Engineer: The target is TusB, a subunit of a sulfurtransferase complex from Gammaproteobacteria. The site mixes greasy side chains, acidic groups and exposed backbone. How does a 94-residue minibinder cover the greasy part without stranding the polar groups?

The target sequence is MGALHIVSRGGFAPSSLATCLRFLHPGDVLLLVDAAVEAAVHGSPGARQLAALPAGVTVRVLVSSLLEAGSAGRRLIKGAEFVDFDGFVDLADACTTSVSWG

The starting binder is MIVEMISEKAVSILKELLKENDFSYDDLSDLLKELAKEGKAKLISEKKDAKSFEFKYNGNWVRITLRKKKTFVFVFPKEDSLGRIEGLAILRNR

Structure prediction before any mutation:
Amino acid sequence: MGALHIVSRGGFAPSSLATCLRFLHPGDVLLLVDAAVEAAVHGSPGARQLAALPAGVTVRVLVSSLLEAGSAGRRLIKGAEFVDFDGFVDLADACTTSVSWG
Amino acid sequence: MIVEMISEKAVSILKELLKENDFSYDDLSDLLKELAKEGKAKLISEKKDAKSFEFKYNGNWVRITLRKKKTFVFVFPKEDSLGRIEGLAILRNR
């Protein structure tokens, strides 16, 4: 696997997510946690930023953050999948490096 | 090579718990087992190659996951607020 990119802050461009998207490469994993999880919710204002998502990038969303935001029952954008803390750890173990944005 | 997502809070908690700036996986594992034995930490899961402990420390809720090659420290505001990560450390084991 490539690099694990962890984005934790929400908001709109200029944002940590918008900046992160410019550094993604095919094979990288984008992991959304904390306030950034809104960007994975279908139809949300934050989801527009993911229009710039490069091809070949895996999107994962921390489920505990979605639950705390009250969004766990909502549909995710196409291709996004949930992870729990064990899944978070598995991604970090599998990726060559981890980078934090936010 | 270690890629660290280090917050000051997560690293400070480790150093305070171990009373050392340089420590091993075994040092941390032994400490967490002892804390769990004393009822001061909860063993949340124990798998073939992973153990996770949770405990309250200085007003925060802390989760430490010990894996074969890496150790993960998550710092949360409270026990019932696991959706907000206040601190994170990813450490390569000795």
């Amino acid at each position: 696997m490539g690099a694990l990119h962890i984005v934790s802050r929400g908001g709109f461009a200029p944002s940590s997510l918008a900046t992160c998207l410019r550094f993604l490469h095919p094979g990288d994993v984008l992991l959304l946690v904390d306030a950034a999880v809104e960007a994975a919710v279908h139809g949300s204002p934050g989801a527009r930023q993911l229009a710039a998502l490069p091809a070949g990038v895996t999107v994962r969303v921390l489920v505990s953050s979605l639950l705390e935001a009250g969004s766990a029952g909502r549909r995710l954008i196409k291709g996004a999948e949930f992870v729990d803390f064990d899944g978070f750890v598995d991604l970090a173990d599998a990726c060559t490096t981890s980078v934090s944005w936010g | 090579m270690i890629v660290e997502m280090i917050s000051e809070k997560a690293v400070s908690i480790l150093k305070e718990l171990l009373k050392e700036n340089d420590f091993s996986y075994d040092d941390l594992s032994d400490l967490l087992k002892e804390l769990a034995k004393e009822g001061k930490a909860k063993l949340i899961s124990e798998k073939k190659d992973a153990k996770s402990f949770e405990f309250k420390y200085n007003g925060n809720w802390v989760r430490i996951t010990l894996r074969k090659k890496k150790t993960f420290v998550f710092v949360f505001p409270k026990e019932d607020s696991l959706g907000r990560i206040e601190g994170l450390a990813i450490l390569r084991n000795r």

Analyst: The starting design lays Phe72, Phe74 and Phe76 against a target helix bearing Phe85, Phe88, Val89 and Ala92. The binder's Arg67 pairs with the target's Asp90 and Asp93, while a binder loop hydrogen-bonds to the target's Asp34, Ser64, Ser65 and Glu68. Every structure and every shift in binding here is computed, not measured.

Engineer: What happens if the binder's arginine 84 goes to lysine and leucine 88 to glutamate?

Analyst: That is predicted to impair binding severely, so the starting design stays. Arg84 only grazes the target's Asp34 and Glu68, and Leu88 its Ile6 and Phe88. The variant has no reliable placement, though a charge beside those greasy residues could be costly.

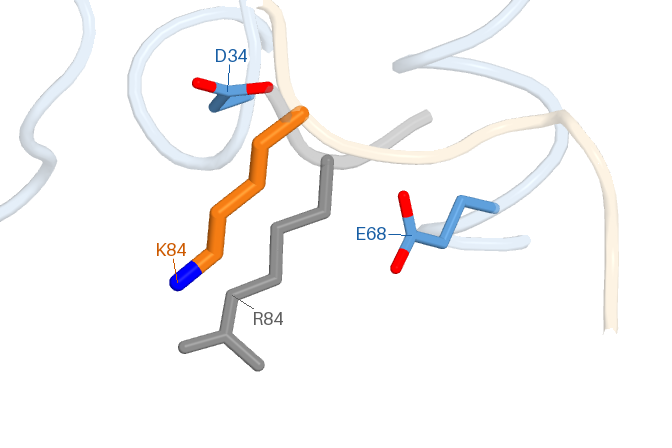
Arginine 84 to lysine beside the target's Asp34 and Glu68, with the old side chain gray, the new one orange and target residues blue. Dashes in these pictures mark polar contacts in a single prediction; some don't hold up in repeat predictions, and the text doesn't count them.

Engineer: And valine 11 to isoleucine with threonine 65 to valine?

Analyst: This variant is predicted to boost binding and becomes the best design so far, carrying both changes forward. Helical position 11 makes no lasting target contact either way. Strand position 65 still meets the target's Val89, and trading a hydroxyl for a methyl plausibly suits that nonpolar neighbor. The binder's Glu4, Met5 and Ile85 also gain contact with the target's Thr97, Ser98 and Phe85, respectively.

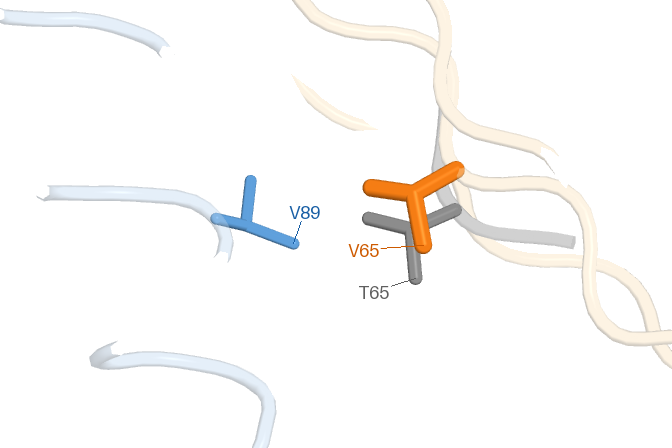
Threonine 65 to valine, with the target's Val89.

Engineer: Building on that, what about phenylalanine 74 to valine and phenylalanine 76 to tyrosine?

Analyst: The calculation disfavors them, and neither is kept. On its strand, Phe74 spans the target's Phe85, Phe88 and Val89, whereas valine reaches only Phe85. Tyr76 loses the old ring's hold on that same Phe85. Thinner hydrophobic coverage is the likely cost, despite new contacts there from the binder's Arg63 and Val65.

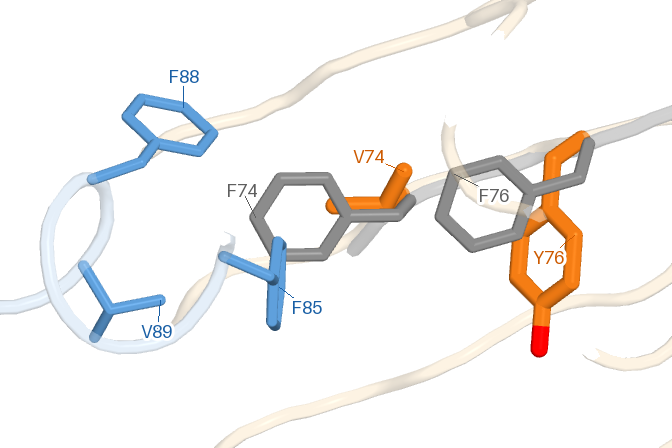
Phenylalanine 74 to valine and phenylalanine 76 to tyrosine, with the target's Phe85, Phe88 and Val89.

Engineer: How do methionine 5 to phenylalanine and arginine 92 to alanine fare?

Analyst: They are predicted to diminish binding and are dropped. Flexible Met5, on the first strand, touches the target's Ile6, Ser98, Val99 and Ser100, but the rigid ring keeps only Ser100. Alanine cannot replace Arg92's hydrogen bond to the target's Thr96 backbone. Either loss could matter.

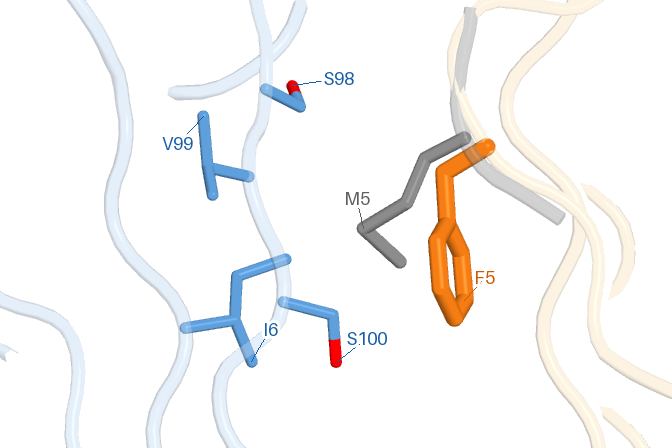
Methionine 5 to phenylalanine, with the target's Ile6, Ser98, Val99 and Ser100.

Engineer: Suppose phenylalanine 76 goes to leucine and leucine 82 to proline.

Analyst: The pair is predicted to be deleterious and is set aside. Leu76 still meets the target's Phe85. In the loop, Leu82 rests against that ring and makes a backbone hydrogen bond to the target's Ser64, while proline merely brushes both. Its restricted backbone and missing amide hydrogen may be responsible.

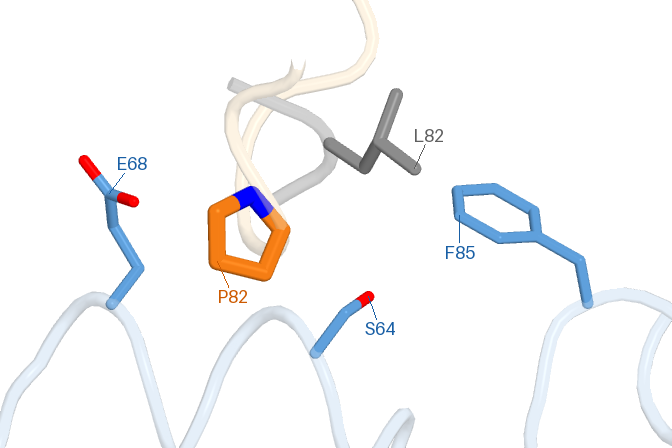
Leucine 82 to proline, with the target's Ser64, Glu68 and Phe85.

Engineer: What of glutamate 4 to asparagine with serine 81 to asparagine?

Analyst: That is predicted to be neutral, so the best design so far stands. Glu4 touches the target's Thr97 and hydrogen-bonds to its Ser98 backbone. Asn4 lies farther along that strand, bonding to Ser100, as does the binder's Met5 backbone. Asn81 gives up serine's hydrogen bond to the target's Glu68, so gains and losses may cancel.

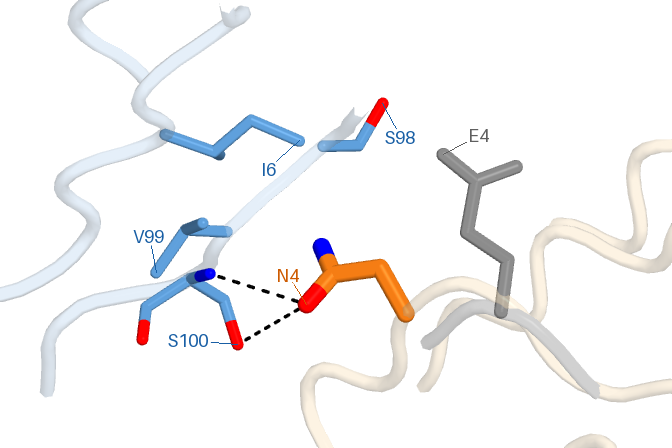
Glutamate 4 to asparagine, with the old binder laid onto the new pose and the target's Ile6, Ser98, Val99 and Ser100.

Engineer: Take methionine 5 to proline and arginine 67 to glutamine.

Analyst: Together they are strongly disfavored by the calculation and go no further. Pro5 loses methionine's contacts, and proline generally fits strands poorly. From its loop, Arg67 lies against the target's Val89 and forms salt bridges with Asp90 and Asp93. Neutral glutamine cannot form those bridges and hardly reaches the helix.

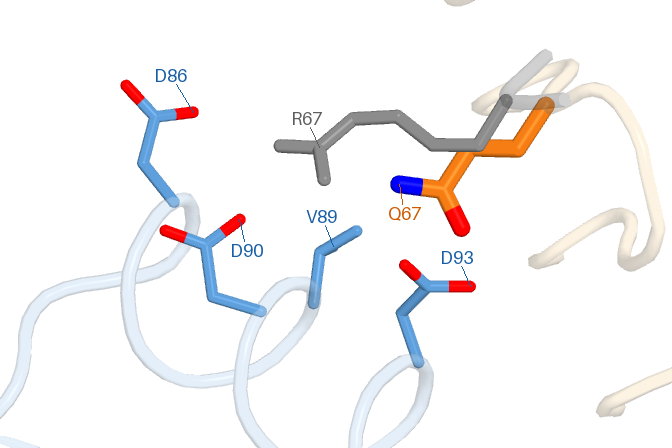
Arginine 67 to glutamine, with the target's Asp86, Val89, Asp90 and Asp93.

Engineer: Next, glutamate 4 to glutamine and lysine 70 to isoleucine?

Analyst: These are predicted to impair binding and are not adopted. Gln4 bonds to the target's Thr97 instead of its Ser98 backbone. Lys70 hydrogen-bonds to the backbone of the target's Ala92 and Cys95, at the helix end, whereas isoleucine only leans against Ala92 and Asp93. The binder's Arg67 also swaps its bridge to the target's Asp93 for one to Asp86. The helix end may prefer a hydrogen-bond donor.

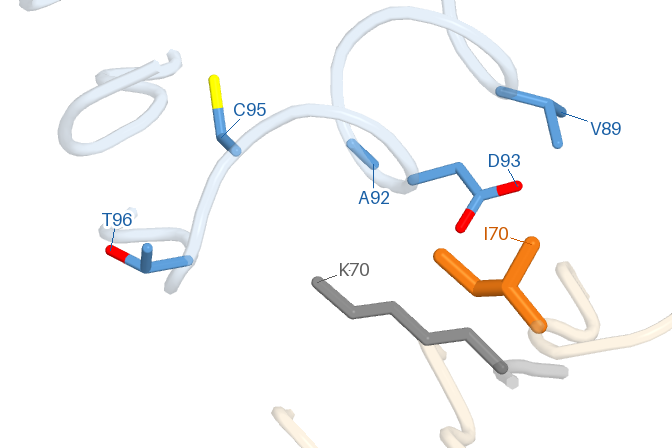
Lysine 70 to isoleucine, with the target's Val89, Ala92, Asp93, Cys95 and Thr96.

Engineer: And glutamate 4 to glutamine with arginine 84 to leucine?

Analyst: The calculation disfavors this pairing, leaving the best design so far in place. Gln4 now bonds to the target's Thr96 backbone rather than Ser98. Loop residue Arg84, modelled here with a backbone hydrogen bond to the target's Glu68, gives way to a leucine against Asp34, probably a poor match for a carboxylate.

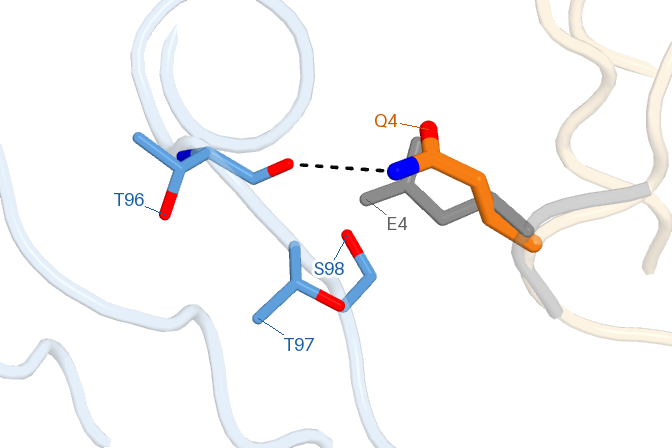
Glutamate 4 to glutamine, with the target's Thr96, Thr97 and Ser98.

Engineer: What if arginine 67 and phenylalanine 74 both go to tryptophan?

Analyst: The variant is predicted to be highly deleterious and is discarded. No trustworthy pose emerges, so the new contacts are unknown. Tryptophan cannot supply Arg67's charge for the target's aspartates, and it may be too bulky for Phe74's place against the target's Phe85, Phe88 and Val89.

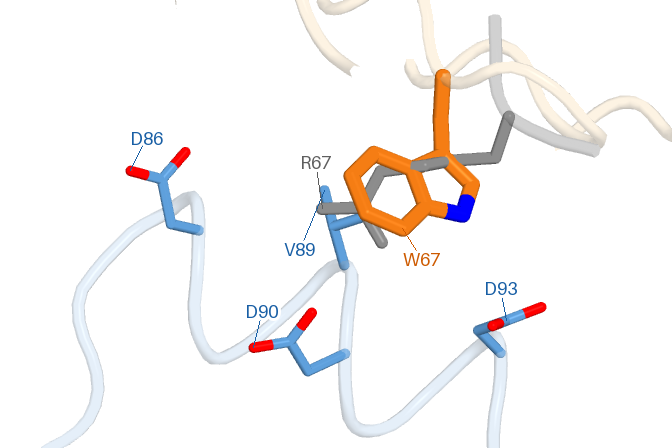
Arginine 67 to tryptophan, with the target's Asp86, Val89, Asp90 and Asp93.

Engineer: How about glutamate 4 to threonine and isoleucine 90 to methionine?

Analyst: They are predicted to diminish binding sharply, and neither stays. Thr4 only skims the target's Ser98, losing glutamate's hydrogen bond. On the final strand, Met90 settles against Ser98, which isoleucine just grazed. Elsewhere, the binder's Arg67 lets go of its bridge to the target's Asp93, and Leu82 leaves the target's Phe85, so the disturbance seems to spread.

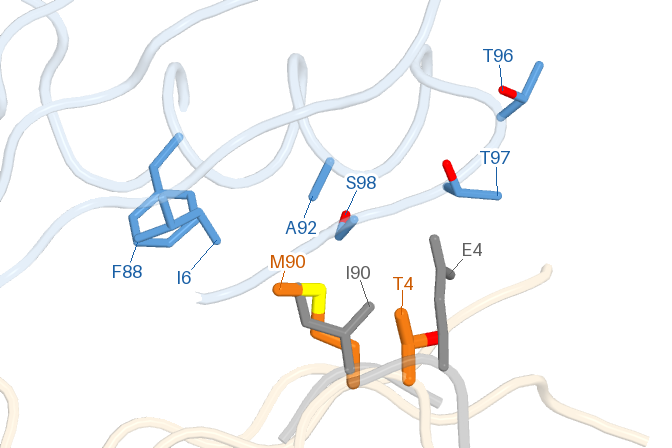
Glutamate 4 to threonine and isoleucine 90 to methionine, with the target's Ile6, Phe88, Ala92, Thr96, Thr97 and Ser98.

Engineer: And glutamate 4 to threonine alongside phenylalanine 74 to valine?

Analyst: This is heavily disfavored by the calculation and is not kept. Thr4 touches the target's Ser98 without hydrogen-bonding, and Val74 again holds the target's Phe85 but misses Phe88 and Val89. Both side chains may simply be too short.

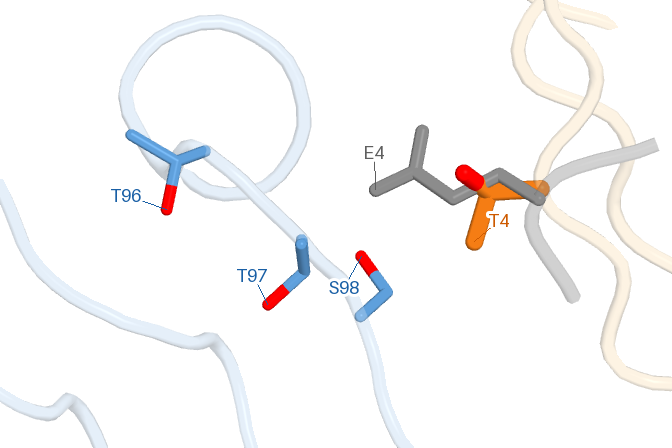
Glutamate 4 to threonine, with the target's Thr96, Thr97 and Ser98.

Engineer: Consider phenylalanine 74 to leucine and serine 81 to histidine.

Analyst: These are predicted to impair binding greatly, so both are dropped. Leu74 keeps the target's Phe85 and Phe88 but loses Val89, and His81 abandons the target's Glu68. Asn81 lost that bond in a neutral variant, which casts some suspicion on the leucine, though histidine could bring its own cost.

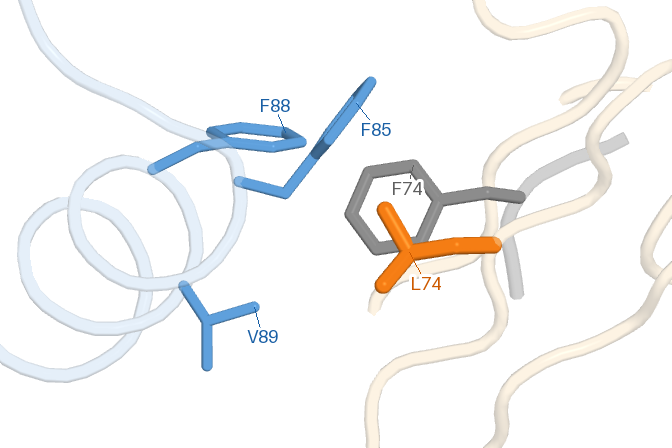
Phenylalanine 74 to leucine, with the target's Phe85, Phe88 and Val89.

Engineer: What comes of lysine 69 to asparagine with glycine 83 to alanine?

Analyst: The calculation strongly disfavors them, and the best design so far is unchanged. Both are loop positions, and Asn69 loses only a faint touch on the target's Asp93. Gly83 makes backbone hydrogen bonds to the target's Ser65 and Glu68. Alanine keeps the Ser65 bond but presses against Ser64 and Glu68, and the binder's Ser81 loses its Glu68 bond too. The methyl may crowd this loop.

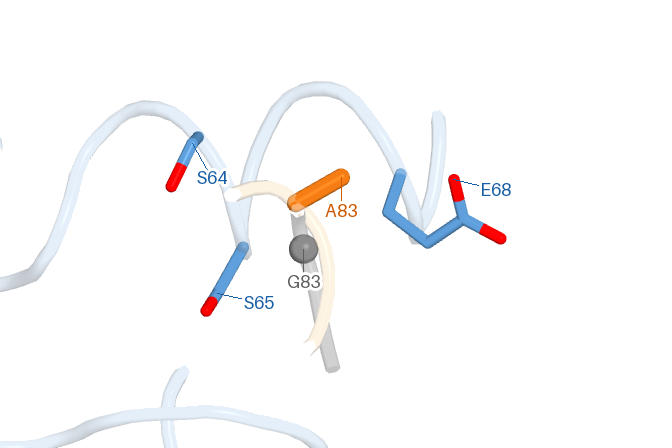
Glycine 83 to alanine, with the target's Ser64, Ser65 and Glu68.

Engineer: And isoleucine 90 to serine with arginine 92 to isoleucine?

Analyst: That is predicted to be very deleterious and is not carried forward. Neither new strand residue holds on to the target. Gone are Ile90's light contacts with the target's Ile6, Ala92 and Ser98, and Arg92's bond to its Thr96 backbone. These modest losses do not fully explain so large a predicted drop.

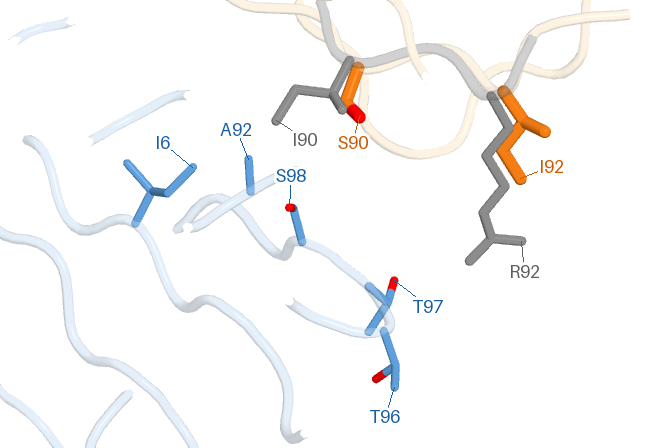
Isoleucine 90 to serine and arginine 92 to isoleucine, with the target's Ile6, Ala92, Thr96, Thr97 and Ser98.

Engineer: What about phenylalanine 72 to isoleucine and serine 81 to lysine?

Analyst: The pair is predicted to improve binding, and both changes enter the new best design so far. Phe72 covers the target's Val89, Ala92 and Asp93, while isoleucine touches only Ala92, which the binder's Lys70 and Ile90 now also nestle against. Lys81 turns a hydrogen bond with the target's Glu68 into a salt bridge. Closer packing and charge pairing could each contribute.

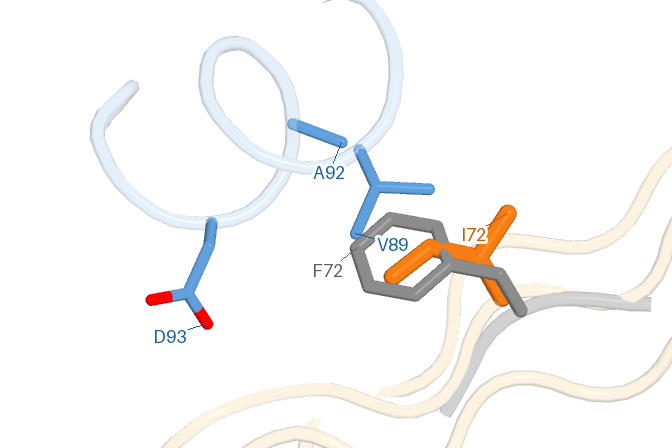
Phenylalanine 72 to isoleucine, with the target's Val89, Ala92 and Asp93.

Engineer: From there, glutamate 4 to aspartate and arginine 67 to tyrosine?

Analyst: They are predicted to diminish binding steeply and are left out. The complex cannot be modelled with confidence. Shorter aspartate might miss Glu4's hydrogen bonds to the target's Ser98, and tyrosine offers no positive charge to its Asp90 and Asp93.

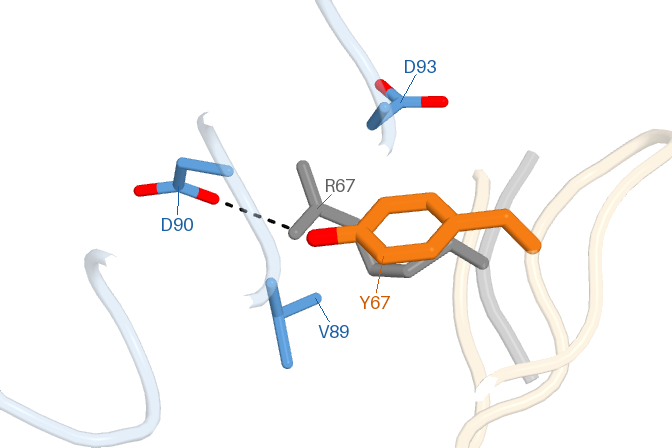
Arginine 67 to tyrosine, with the target's Val89, Asp90 and Asp93.

Engineer: And arginine 67 to glutamate with isoleucine 85 to valine?

Analyst: This is predicted to impair binding drastically, so neither is retained. Again the placement is uncertain. Glutamate would face the target's Asp90 and Asp93, making repulsion a plausible cause. The binder's Ile85 bonds to the target's Asp34 through its loop backbone, which valine could in principle also do.

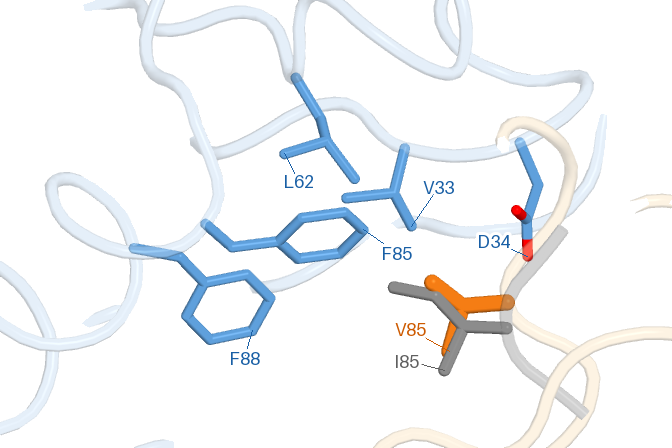
Isoleucine 85 to valine, with the target's Val33, Asp34, Leu62, Phe85 and Phe88.

Engineer: How do arginine 63 to tyrosine and leucine 88 to phenylalanine turn out?

Analyst: They are strongly disfavored by the calculation and are dropped. Strand position 63 only brushes the target's Phe85 either way. The binder's Leu88 sits against the target's Phe88, but the new ring meets Ile6 instead, and the binder's Glu4 loses its bonds to the target's Ser98. The extra bulk may shift this edge of the interface.

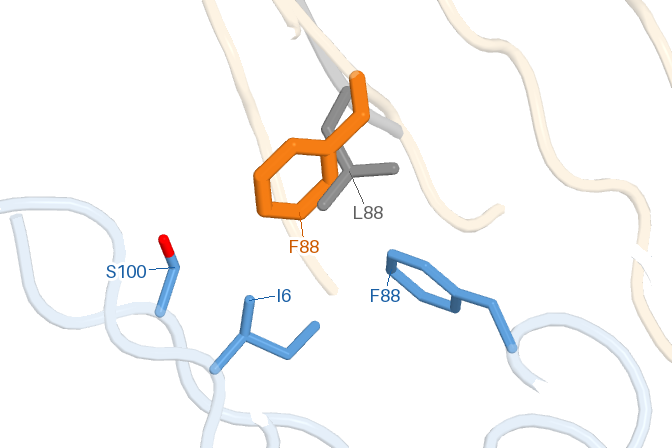
Leucine 88 to phenylalanine, with the target's Ile6, Phe88 and Ser100.

Engineer: Which design is best overall?

Analyst: The one with valine 11 to isoleucine, threonine 65 to valine, phenylalanine 72 to isoleucine and serine 81 to lysine. It is predicted to bind far better than the start, with a confidently modelled interface.

Its sequence is MIVEMISEKAISILKELLKENDFSYDDLSDLLKELAKEGKAKLISEKKDAKSFEFKYNGNWVRIVLRKKKTIVFVFPKEDKLGRIEGLAILRNR

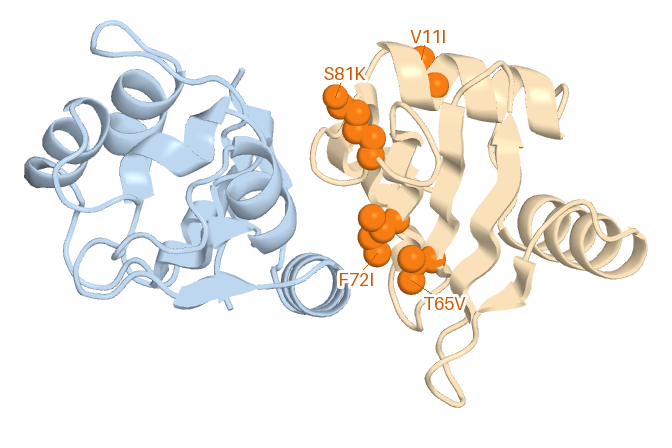
The whole final complex, with the target pale blue, the binder pale orange and side chains that differ from the start as orange spheres.

Engineer: So what does this target want from a binder?

Analyst: The changes come in pairs, so single-position preferences are inferences. The predictions favor a nonpolar center, with the binder's Phe74, Phe76, Leu82 and Leu88 around the target's Phe85 and Phe88, Val65 against its Val89, and Ile72 and Ile90 against its Ala92.

Around that, they favor positive side chains: the binder's Arg67 for the target's Asp90 and Asp93, Lys81 for its Glu68, and Lys70 and Arg92 for the backbone just past the helix. Binder position 4 suits a polar group that bonds to the target strand, as glutamate or asparagine does, with flexible methionine beside it. The binder loop at 82 to 85 should keep its backbone hydrogen bonds and its glycine.

On the binder, the predictions argue against removing the positive charge at 67, shrinking or enlarging Phe74, placing proline at 5 or 82, and putting charge or extra bulk at 88.